# Tuning a nanobody against a PepSY domain-containing protein

The target is a PepSY domain-containing protein from Methylobacterium.

Target sequence: MTPRETGQIPPTALADGRVGADWMPAAEIRQRLLDTGYTSVTELKPDDGLWDGKGIKNGMEVRFHVDPRTGAMLSERADD

Starting nanobody, numbered sequentially along the chain: QVQLVETGGGSVQAGDSLTLSCAASERLLGIVRIGWYRQVPGKEREPVAALYLFIDKTNYADSVEGRFTISRDNAKNTMYLRMSSLKPEDTAVYYCAAKEITSFSKDYDYWGQGTQVTVSS

Here is the predicted structure of the unmutated complex.
């Protein structure tokens, strides 16, 4: 197999990682995370049409995806 | 384990239309991105189209924009690539791919095995 198959794709050049006009702003997302048990939010950026980020919760680094329109937590994973 | 299966490939003449289907073996929960890629032997696999499900946005490679349309039927757990005004340079193996919302990798999580499209002049 000339090209590698699994995990070997060209960069997602067609992706658009921009904030949408109808997105809840980053500051509001950050505040909601802090209100729900995060002690800090160390990274928050648009990616794949979501708020993608990292924070500290219960003393652990946690990665998350948040729905940019509703503010709902869509996925959360300890990064340790 | 989820498997993606492409169908609808075949041989057609330049100017024809063809619709590819990509079916998942089980219901996919929480998918953030769907894509179609193509590969000519000896070359790298290249992106053709992407659908960002959460923002309902489509992106296309310049070479296919205006001719190809990516879409999804969530009820049938199937995604599609409608190809019109086909050209000989569209000849390739076409792959579908999907990325879960829980994935923090840059890569797609699932890939199909590919379907051949051949466009004769």
């Amino acid at each position: 197999m000339t090209p590698r198959e699994t995990g070997q794709i060209p960069p997602t050049a067609l992706a658009d990682g921009r904030v949408g006009a109808d997105w809840m702003p980053a500051a509001e997302i950050r505040q909601r995370l802090l209100d729900t048990g995060y002690t800090s939010v160390t990274e928050l950026k648009p990616d794949d049409g979501l708020w993608d980020g990292k924070g500290i919760k219960n003393g652990m680094e946690v990665r998350f995806h948040v729905d940019p329109r509703t503010g709902a937590m869509l996925s959360e994973r300890a990064d340790d | 384990q989820v498997q993606l299966v492409e169908t609808g490939g075949g041989s057609v003449q330049a100017g024809d239309s063809l619709t590819l289907s990509c079916a998942a073996s089980e219901r996919l929960l929480g998918i953030v991105r769907i894509g179609w890629y193509r590969q000519v032997p000896g070359k790298e696999r290249e992106p053709v189209a992407a659908l960002y499900l959460f923002i309902d946005k489509t992106n296309y490679a310049d070479s296919v924009e205006g001719r190809f349309t990516i879409s999804r039927d969530n009820a049938k757990n199937t995604m599609y690539l409608r190809m019109s005004s086909l050209k000989p340079e569209d000849t390739a193996v076409y792959y579908c791919a999907a990325k879960e919302i829980t994935s923090f990798s840059k890569d797609y999580d699932y890939w199909g095995q590919g379907t051949q499209v051949t466009v004769s002049s």

Every structure and binding outcome described here is a computational prediction, not a measurement.

## Step 1: E100K

Our model suggests that E100K has little effect on recognition of the target. Position 100, in the binder's CDR3 loop, makes no steady contact as glutamate or lysine, which may be why it tolerates a charge reversal. The pose does shift, giving up packing against target Leu14, Asp16 and Trp23. The starting design stays.

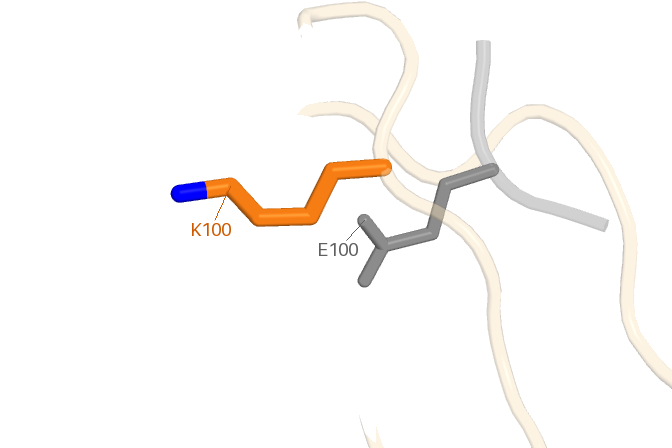
E100K, with the old side chain in gray and the new in orange; target residues, blue in other close-ups, are too distant to appear. Dashes in these pictures mark polar contacts in a single prediction; the text follows the consensus of the predictions, so the two can differ.

## Step 2: D107E

Incorporating D107E is predicted to leave affinity about the same. Binder Asp107, in CDR3, has no steady partner. Glutamate keeps the charge and reaches one carbon further, but only grazes target Ile9. The substitution is set aside.

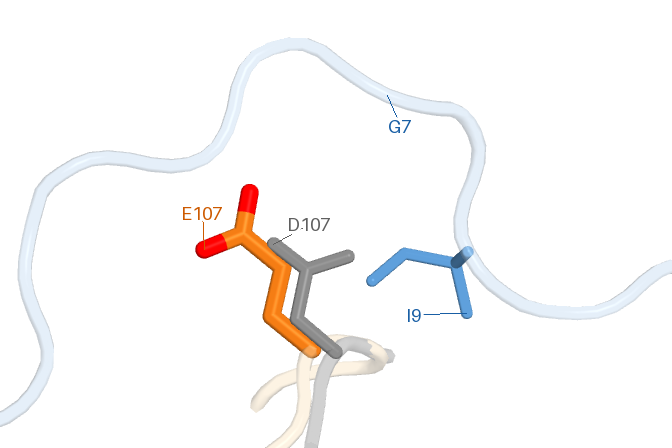
D107E beside target Gly7 and Ile9.

## Step 3: V32I, K99Y and F104Y

Built from the best design so far, the variant with V32I, K99Y and F104Y is predicted to be a far weaker binder and is dropped. Beforehand, binder Val32 in CDR1 packs against target Asp48 and Leu50. In CDR3, Lys99 forms a salt bridge with that same aspartate, while Phe104 lies against target Arg63, Phe64, His65 and Arg77.

The variant cannot be placed reliably on the target. Losing the charge pair or crowding either packing site could be responsible, but the three effects cannot be separated.

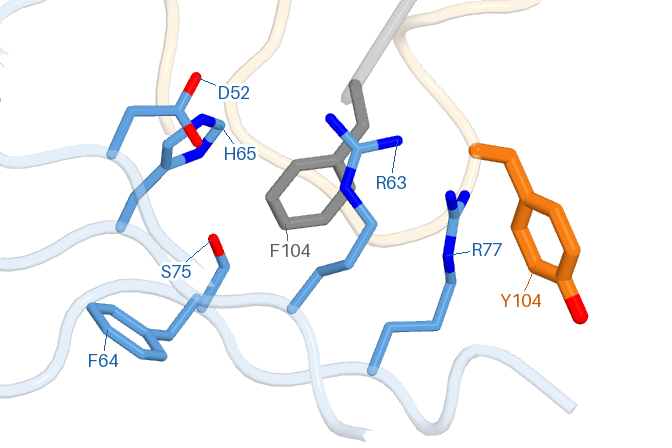
F104Y, with the variant laid onto the earlier pose, near target Arg63, Phe64, His65 and Arg77.

## Step 4: N59Y

N59Y seems not to matter for predicted binding. Binder Asn59, in CDR2, hydrogen bonds to the backbone of target Leu14. Tyrosine instead rests against target Pro10, in a shifted pose where binder Lys57 stops packing against target Asp16. The gain and losses may roughly cancel, and asparagine stays.

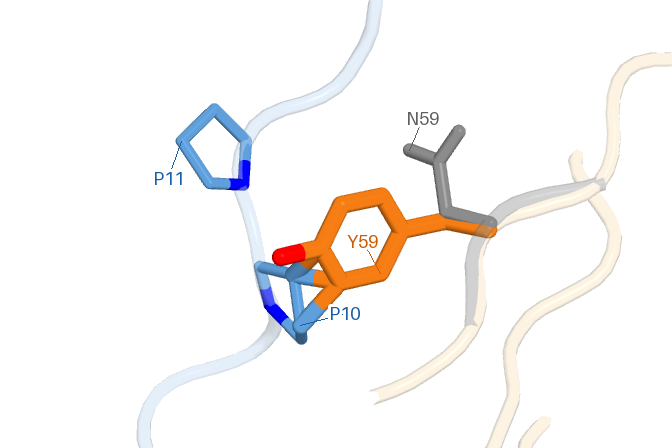
N59Y near target Pro10 and Pro11, with the old binder laid onto the new pose.

## Step 5: T102S

Our model suggests that T102S leaves recognition essentially unchanged. Binder Thr102, in CDR3, packs against target Ser75, whereas serine, one methyl group smaller, only brushes it. Neighboring binder Ile101 also loses its packing with target Leu50. Both contacts appear dispensable, but with nothing gained the substitution is not adopted here.

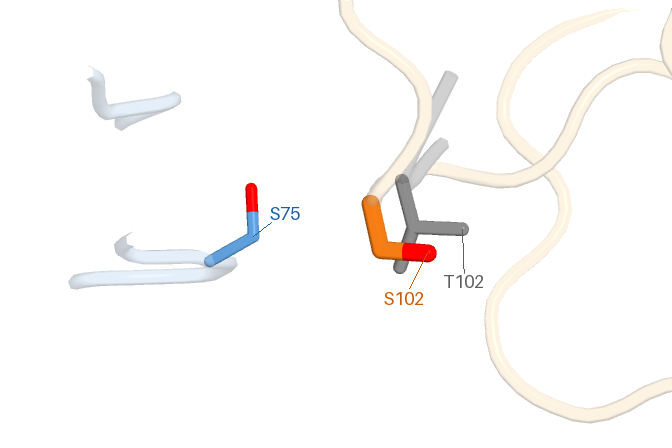
T102S next to target Ser75.

## Step 6: D107G

Incorporating D107G is not expected to alter affinity much. Glycine removes a charged side chain that has no steady partner, and itself makes only glancing contact with target Ile9. Together with D107E, this suggests that binder position 107 contributes little directly. The starting design remains the best so far.

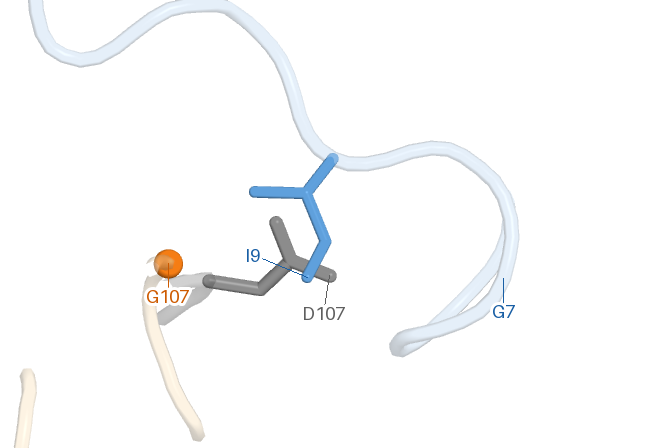
D107G with target Gly7 and Ile9.

## Step 7: F104I

The F104I variant is predicted to bind more weakly than the best design so far, and is discarded. Where binder Phe104 spans target Arg63, Phe64, His65 and Arg77, isoleucine just reaches Arg63. Binder Ile101 gains packing against target His65, but packing elsewhere with target Leu14, Trp23 and Ser75 disappears.

Hydrophobicity alone seems insufficient here. A flat aromatic ring can lie along arginine and histidine side chains on the target's strands, which a branched aliphatic group probably cannot match.

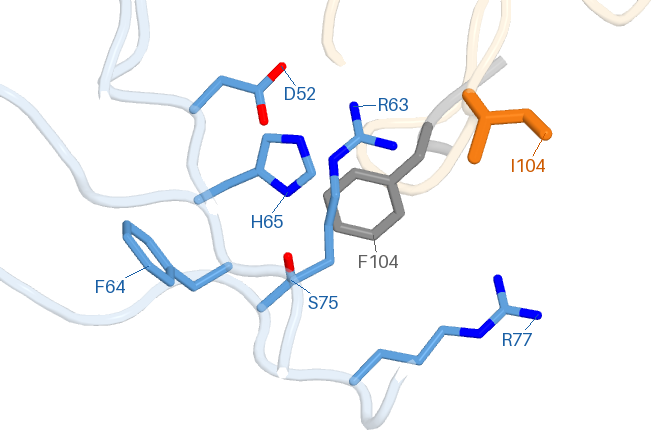
F104I among target Arg63, Phe64, His65 and Arg77.

## Step 8: I55F, N59F and K99G

Together, I55F, N59F and K99G seem to hurt predicted binding badly, and none is kept. Binder Ile55, in CDR2, normally fits against target Trp23 and Gly49, where a ring may be too bulky. The other two substitutions remove the side chains that bond to the target's Leu14 backbone and Asp48. No dependable pose emerges, so each remains only a possible cause.

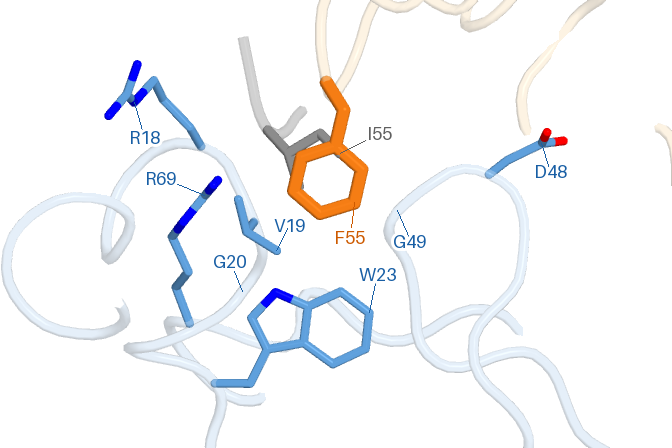
I55F near target residues including Trp23, Asp48, Gly49 and Arg69.

## Step 9: F104T

Our model suggests that F104T hinders recognition of the target. Small, polar threonine replaces the ring that covers target Arg63 through His65 and Arg77, and the resulting complex is too uncertain for its contacts to be read. As with isoleucine, the likely problem is the loss of a broad packing surface. The binder keeps Phe104.

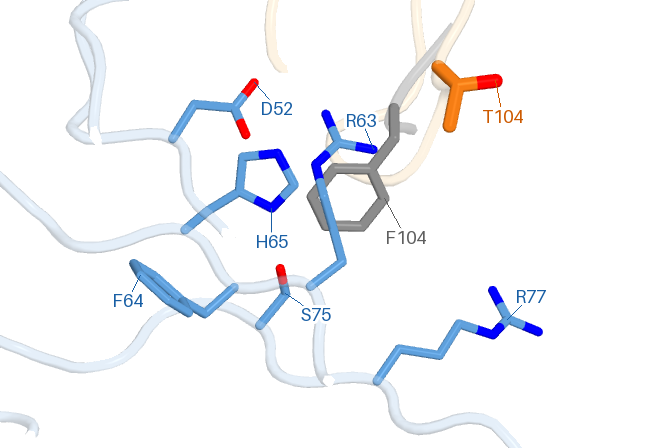
F104T with target Arg63, Phe64, His65 and Arg77.

## Step 10: Y108I

Incorporating Y108I is predicted to boost affinity, and this becomes the best design so far. Neither tyrosine nor isoleucine at this CDR3 position holds a steady target contact. The differences appear elsewhere: binder Ile55 gains packing and a backbone hydrogen bond with target Arg69, while binder Thr102 loosens from target Ser75. The benefit may be indirect, perhaps through how the loop sits, since contacts at position 108 do not explain it.

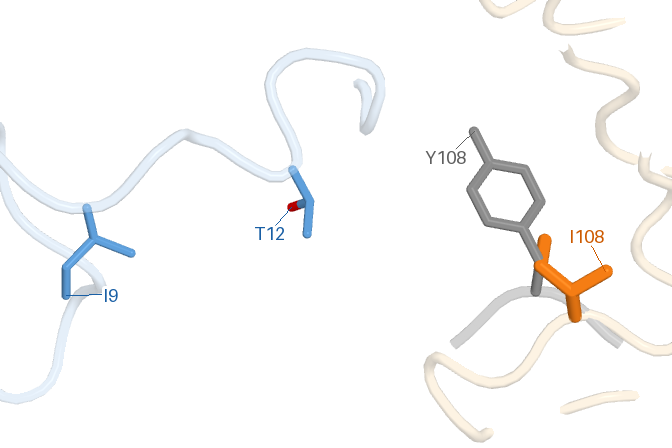
Y108I near target Ile9 and Thr12.

## Step 11: Y52I, I55T and D56A

Built on the Y108I design, the variant with Y52I, I55T and D56A is a much weaker binder in the model, and is rejected. All three sit in CDR2. Binder Tyr52 hydrogen bonds to the target backbone at Leu14, Ala15 and Asp16 and packs against Ala15 and Asp48. Isoleucine packs against target Asp16 and Asp48 but makes none of those bonds.

Binder Thr55 only skims target Gly49, giving up isoleucine's hold on target Trp23 and Arg69, and binder Ala56 loses aspartate's faint contact with that arginine. Polar and nonpolar contacts go together, so no single substitution can be blamed.

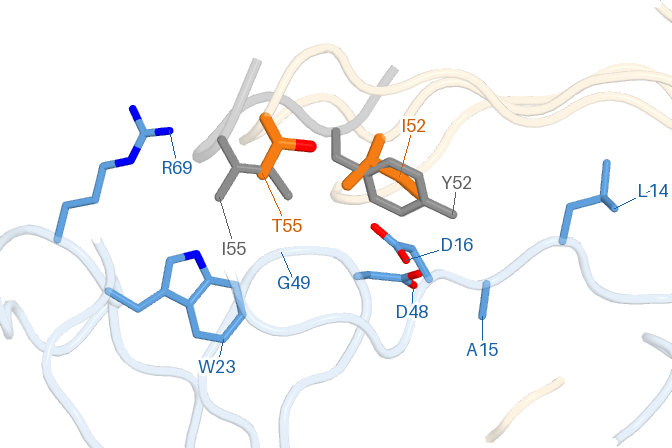
Y52I and I55T with target Leu14, Ala15, Asp16, Trp23, Asp48, Gly49 and Arg69.

## Step 12: A50G, D56N and F104N

The combination of A50G, D56N and F104N appears to damage predicted binding severely and is not carried forward. In the binder's CDR2, Ala50 and Asp56 only lightly touch target Leu14 and Arg69, respectively, whereas Phe104 packs broadly on the target's strands. The variant has no trustworthy pose. Earlier steps make the lost ring a natural suspect, though the other substitutions may contribute.

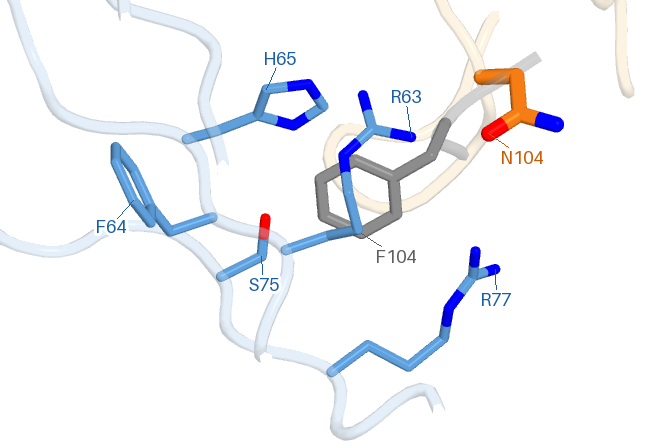
F104N, with the variant laid onto the earlier pose, beside target Arg63, Phe64, His65, Ser75 and Arg77.

## Step 13: E100K, T102S and D107E

Our model suggests that E100K, T102S and D107E together enhance recognition, so they join Y108I in the best design so far. Binder positions 100 and 107 still lack steady partners, and position 102 still just brushes target Ser75. Binder Phe104 extends its packing to that serine, while binder Ile101 loses its backbone hydrogen bond to it, along with packing against target Leu50.

These contacts do not clearly explain the gain. Each substitution is neutral alone in the starting design, so the benefit may depend on their combination, on Y108I, or on both.

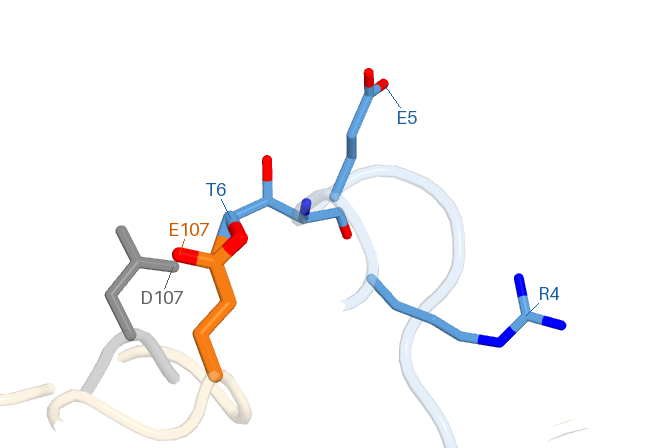
D107E near target Arg4, Glu5 and Thr6.

## Step 14: I101S, S102N and F104I

Incorporating I101S, S102N and F104I is expected to reduce affinity sharply, and the set is dropped. It removes both the binder's Ile101 side chain, which rests on target Leu74, and the Phe104 ring, while changing a residue that only grazes target Ser75. The model finds no convincing placement. F104I is already unfavorable alone, and losing a second hydrophobic contact plausibly compounds the harm.

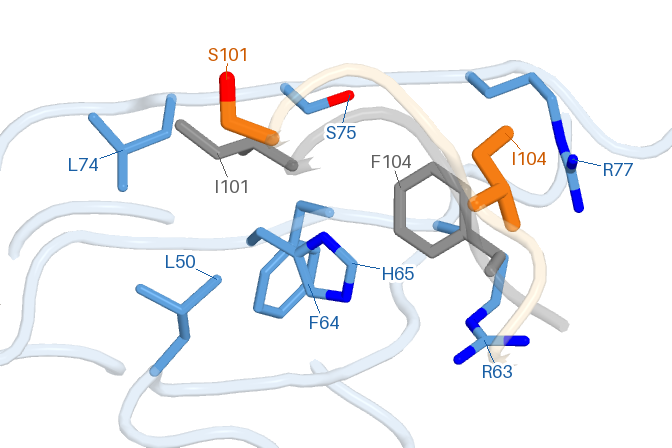
F104I and I101S, with the variant laid onto the earlier pose, near target residues including Arg63, His65 and Leu74.

## Step 15: F54L, D56N and S102L

The variant carrying F54L, D56N and S102L is computed to bind far more weakly than the best design so far, which stays unchanged. Binder Phe54, in CDR2, packs against target Leu50, Asp67 and Leu74, and leucine retains only Leu50. Binder Asn56 loses the slight contact with target Arg69, and neutralizing the aspartate may also cost a charge attraction. Binder Leu102 packs more fully against target Ser75 than serine does, but that does not rescue the combination.

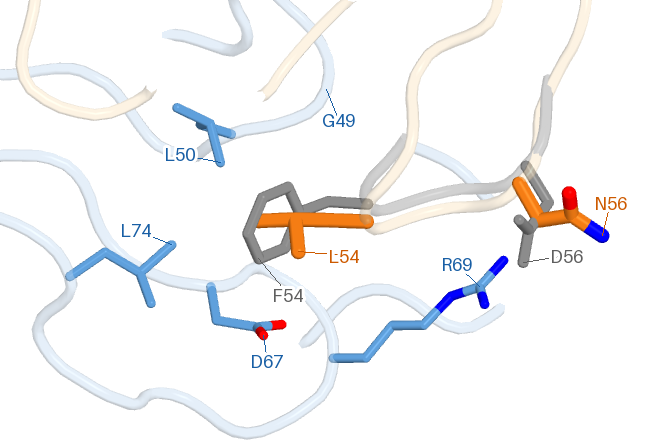
F54L and D56N with target Gly49, Leu50, Asp67, Arg69 and Leu74.

## Step 16: I101V

I101V seems to help predicted binding and is carried forward. Like isoleucine, binder Val101 packs against target Leu74 and makes a backbone hydrogen bond to target His65. Valine keeps the branched, hydrophobic character with one carbon fewer and may fit more easily, although the unchanged contacts offer no direct explanation.

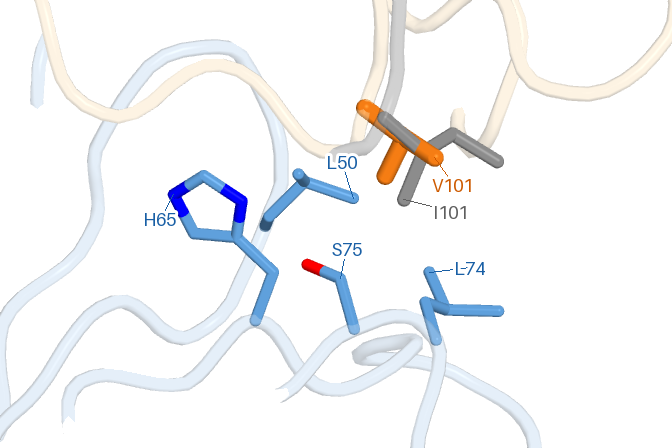
I101V among target Leu50, His65, Leu74 and Ser75.

## Step 17: F54V

Our model suggests that F54V makes little difference to recognition. Binder Phe54 now packs against target Leu50 and Leu74. Valine reaches both, plus target Asp67, and binder Ile55 picks up target Pro68. This patch apparently does not require an aromatic ring, which cautions against blaming step 15 on ring loss alone. Phenylalanine is retained.

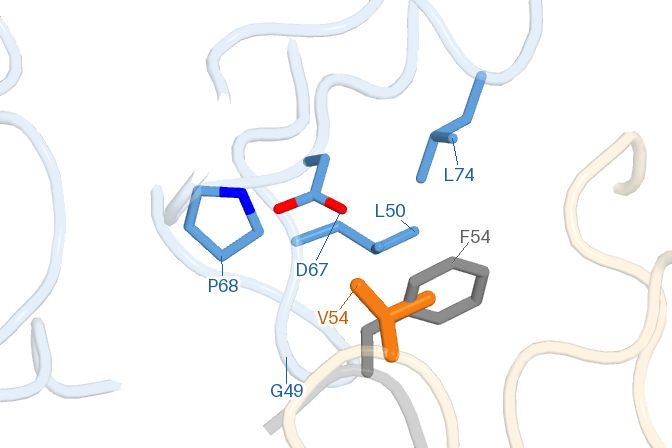
F54V with target Gly49, Leu50, Asp67, Pro68 and Leu74.

## Step 18: V101N

Incorporating V101N is predicted to reduce affinity, so valine stays. Binder Asn101 preserves the backbone hydrogen bond to target His65 and adds hydrogen bonding to target Ser75. However, it stops packing against target Leu74, and binder Tyr52 loses packing with target Ala15. Polar groups must shed water to bond at an interface, so the new bonds probably fail to repay the lost hydrophobic contact.

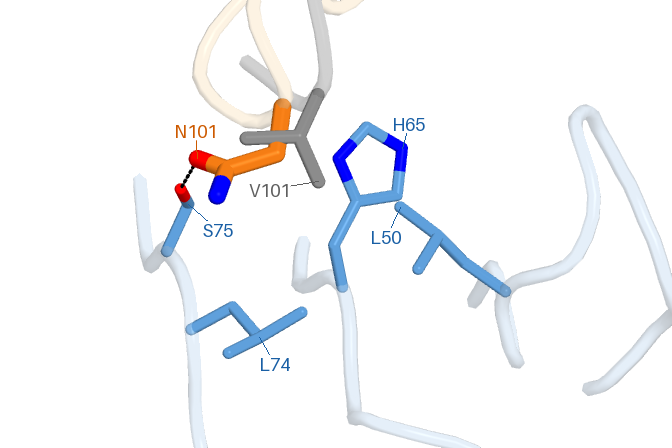
V101N beside target Leu50, His65, Leu74 and Ser75.

## The resulting design

The best design overall comes from step 16 and carries E100K, I101V, T102S, D107E and Y108I, all in CDR3. It is predicted to bind far better than the starting nanobody, with moderate confidence in the modelled interface.

Final sequence: QVQLVETGGGSVQAGDSLTLSCAASERLLGIVRIGWYRQVPGKEREPVAALYLFIDKTNYADSVEGRFTISRDNAKNTMYLRMSSLKPEDTAVYYCAAKKVSSFSKEIDYWGQGTQVTVSS

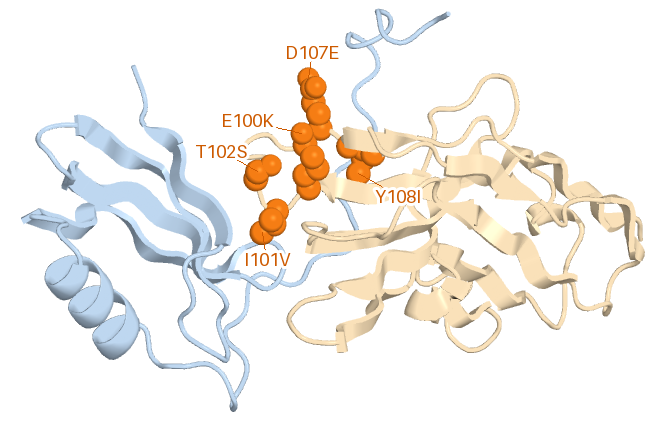
The whole final complex, with the target in pale blue, the binder in pale orange and side chains that differ from the start as orange spheres.

## What this target wants from a binder

Along the target's strands, the predictions favor phenylalanine at binder position 104, lying across target Arg63, Phe64, His65 and Arg77. They also favor a compact hydrophobic residue at 101, with its side chain on target Leu74 and its backbone bonded to target His65. Single substitutions support both preferences. Binder position 54 covers target Leu50 and Leu74 about equally well with phenylalanine or valine.

Around target Asp48, the favored design keeps salt bridges from binder Arg33 and Lys99 and packing from Val32 and Tyr52. In CDR2, Tyr52 and Asn59 hydrogen bond to the backbone of a target loop, Ile55 fits against target Trp23 and Gly49, and Asp56 and Lys57 pair with target Arg69 and Asp16, respectively. The need for each is less certain: position 59 tolerates tyrosine, and the others are changed only in groups or not at all.

The predictions disfavor trading the ring at 104 for a smaller side chain, exchanging hydrophobic packing at 101 for hydrogen bonds, and replacing several well-engaged residues at once. They favor preserving that core while adjusting CDR3 around it, including positions that make little or no contact with the target.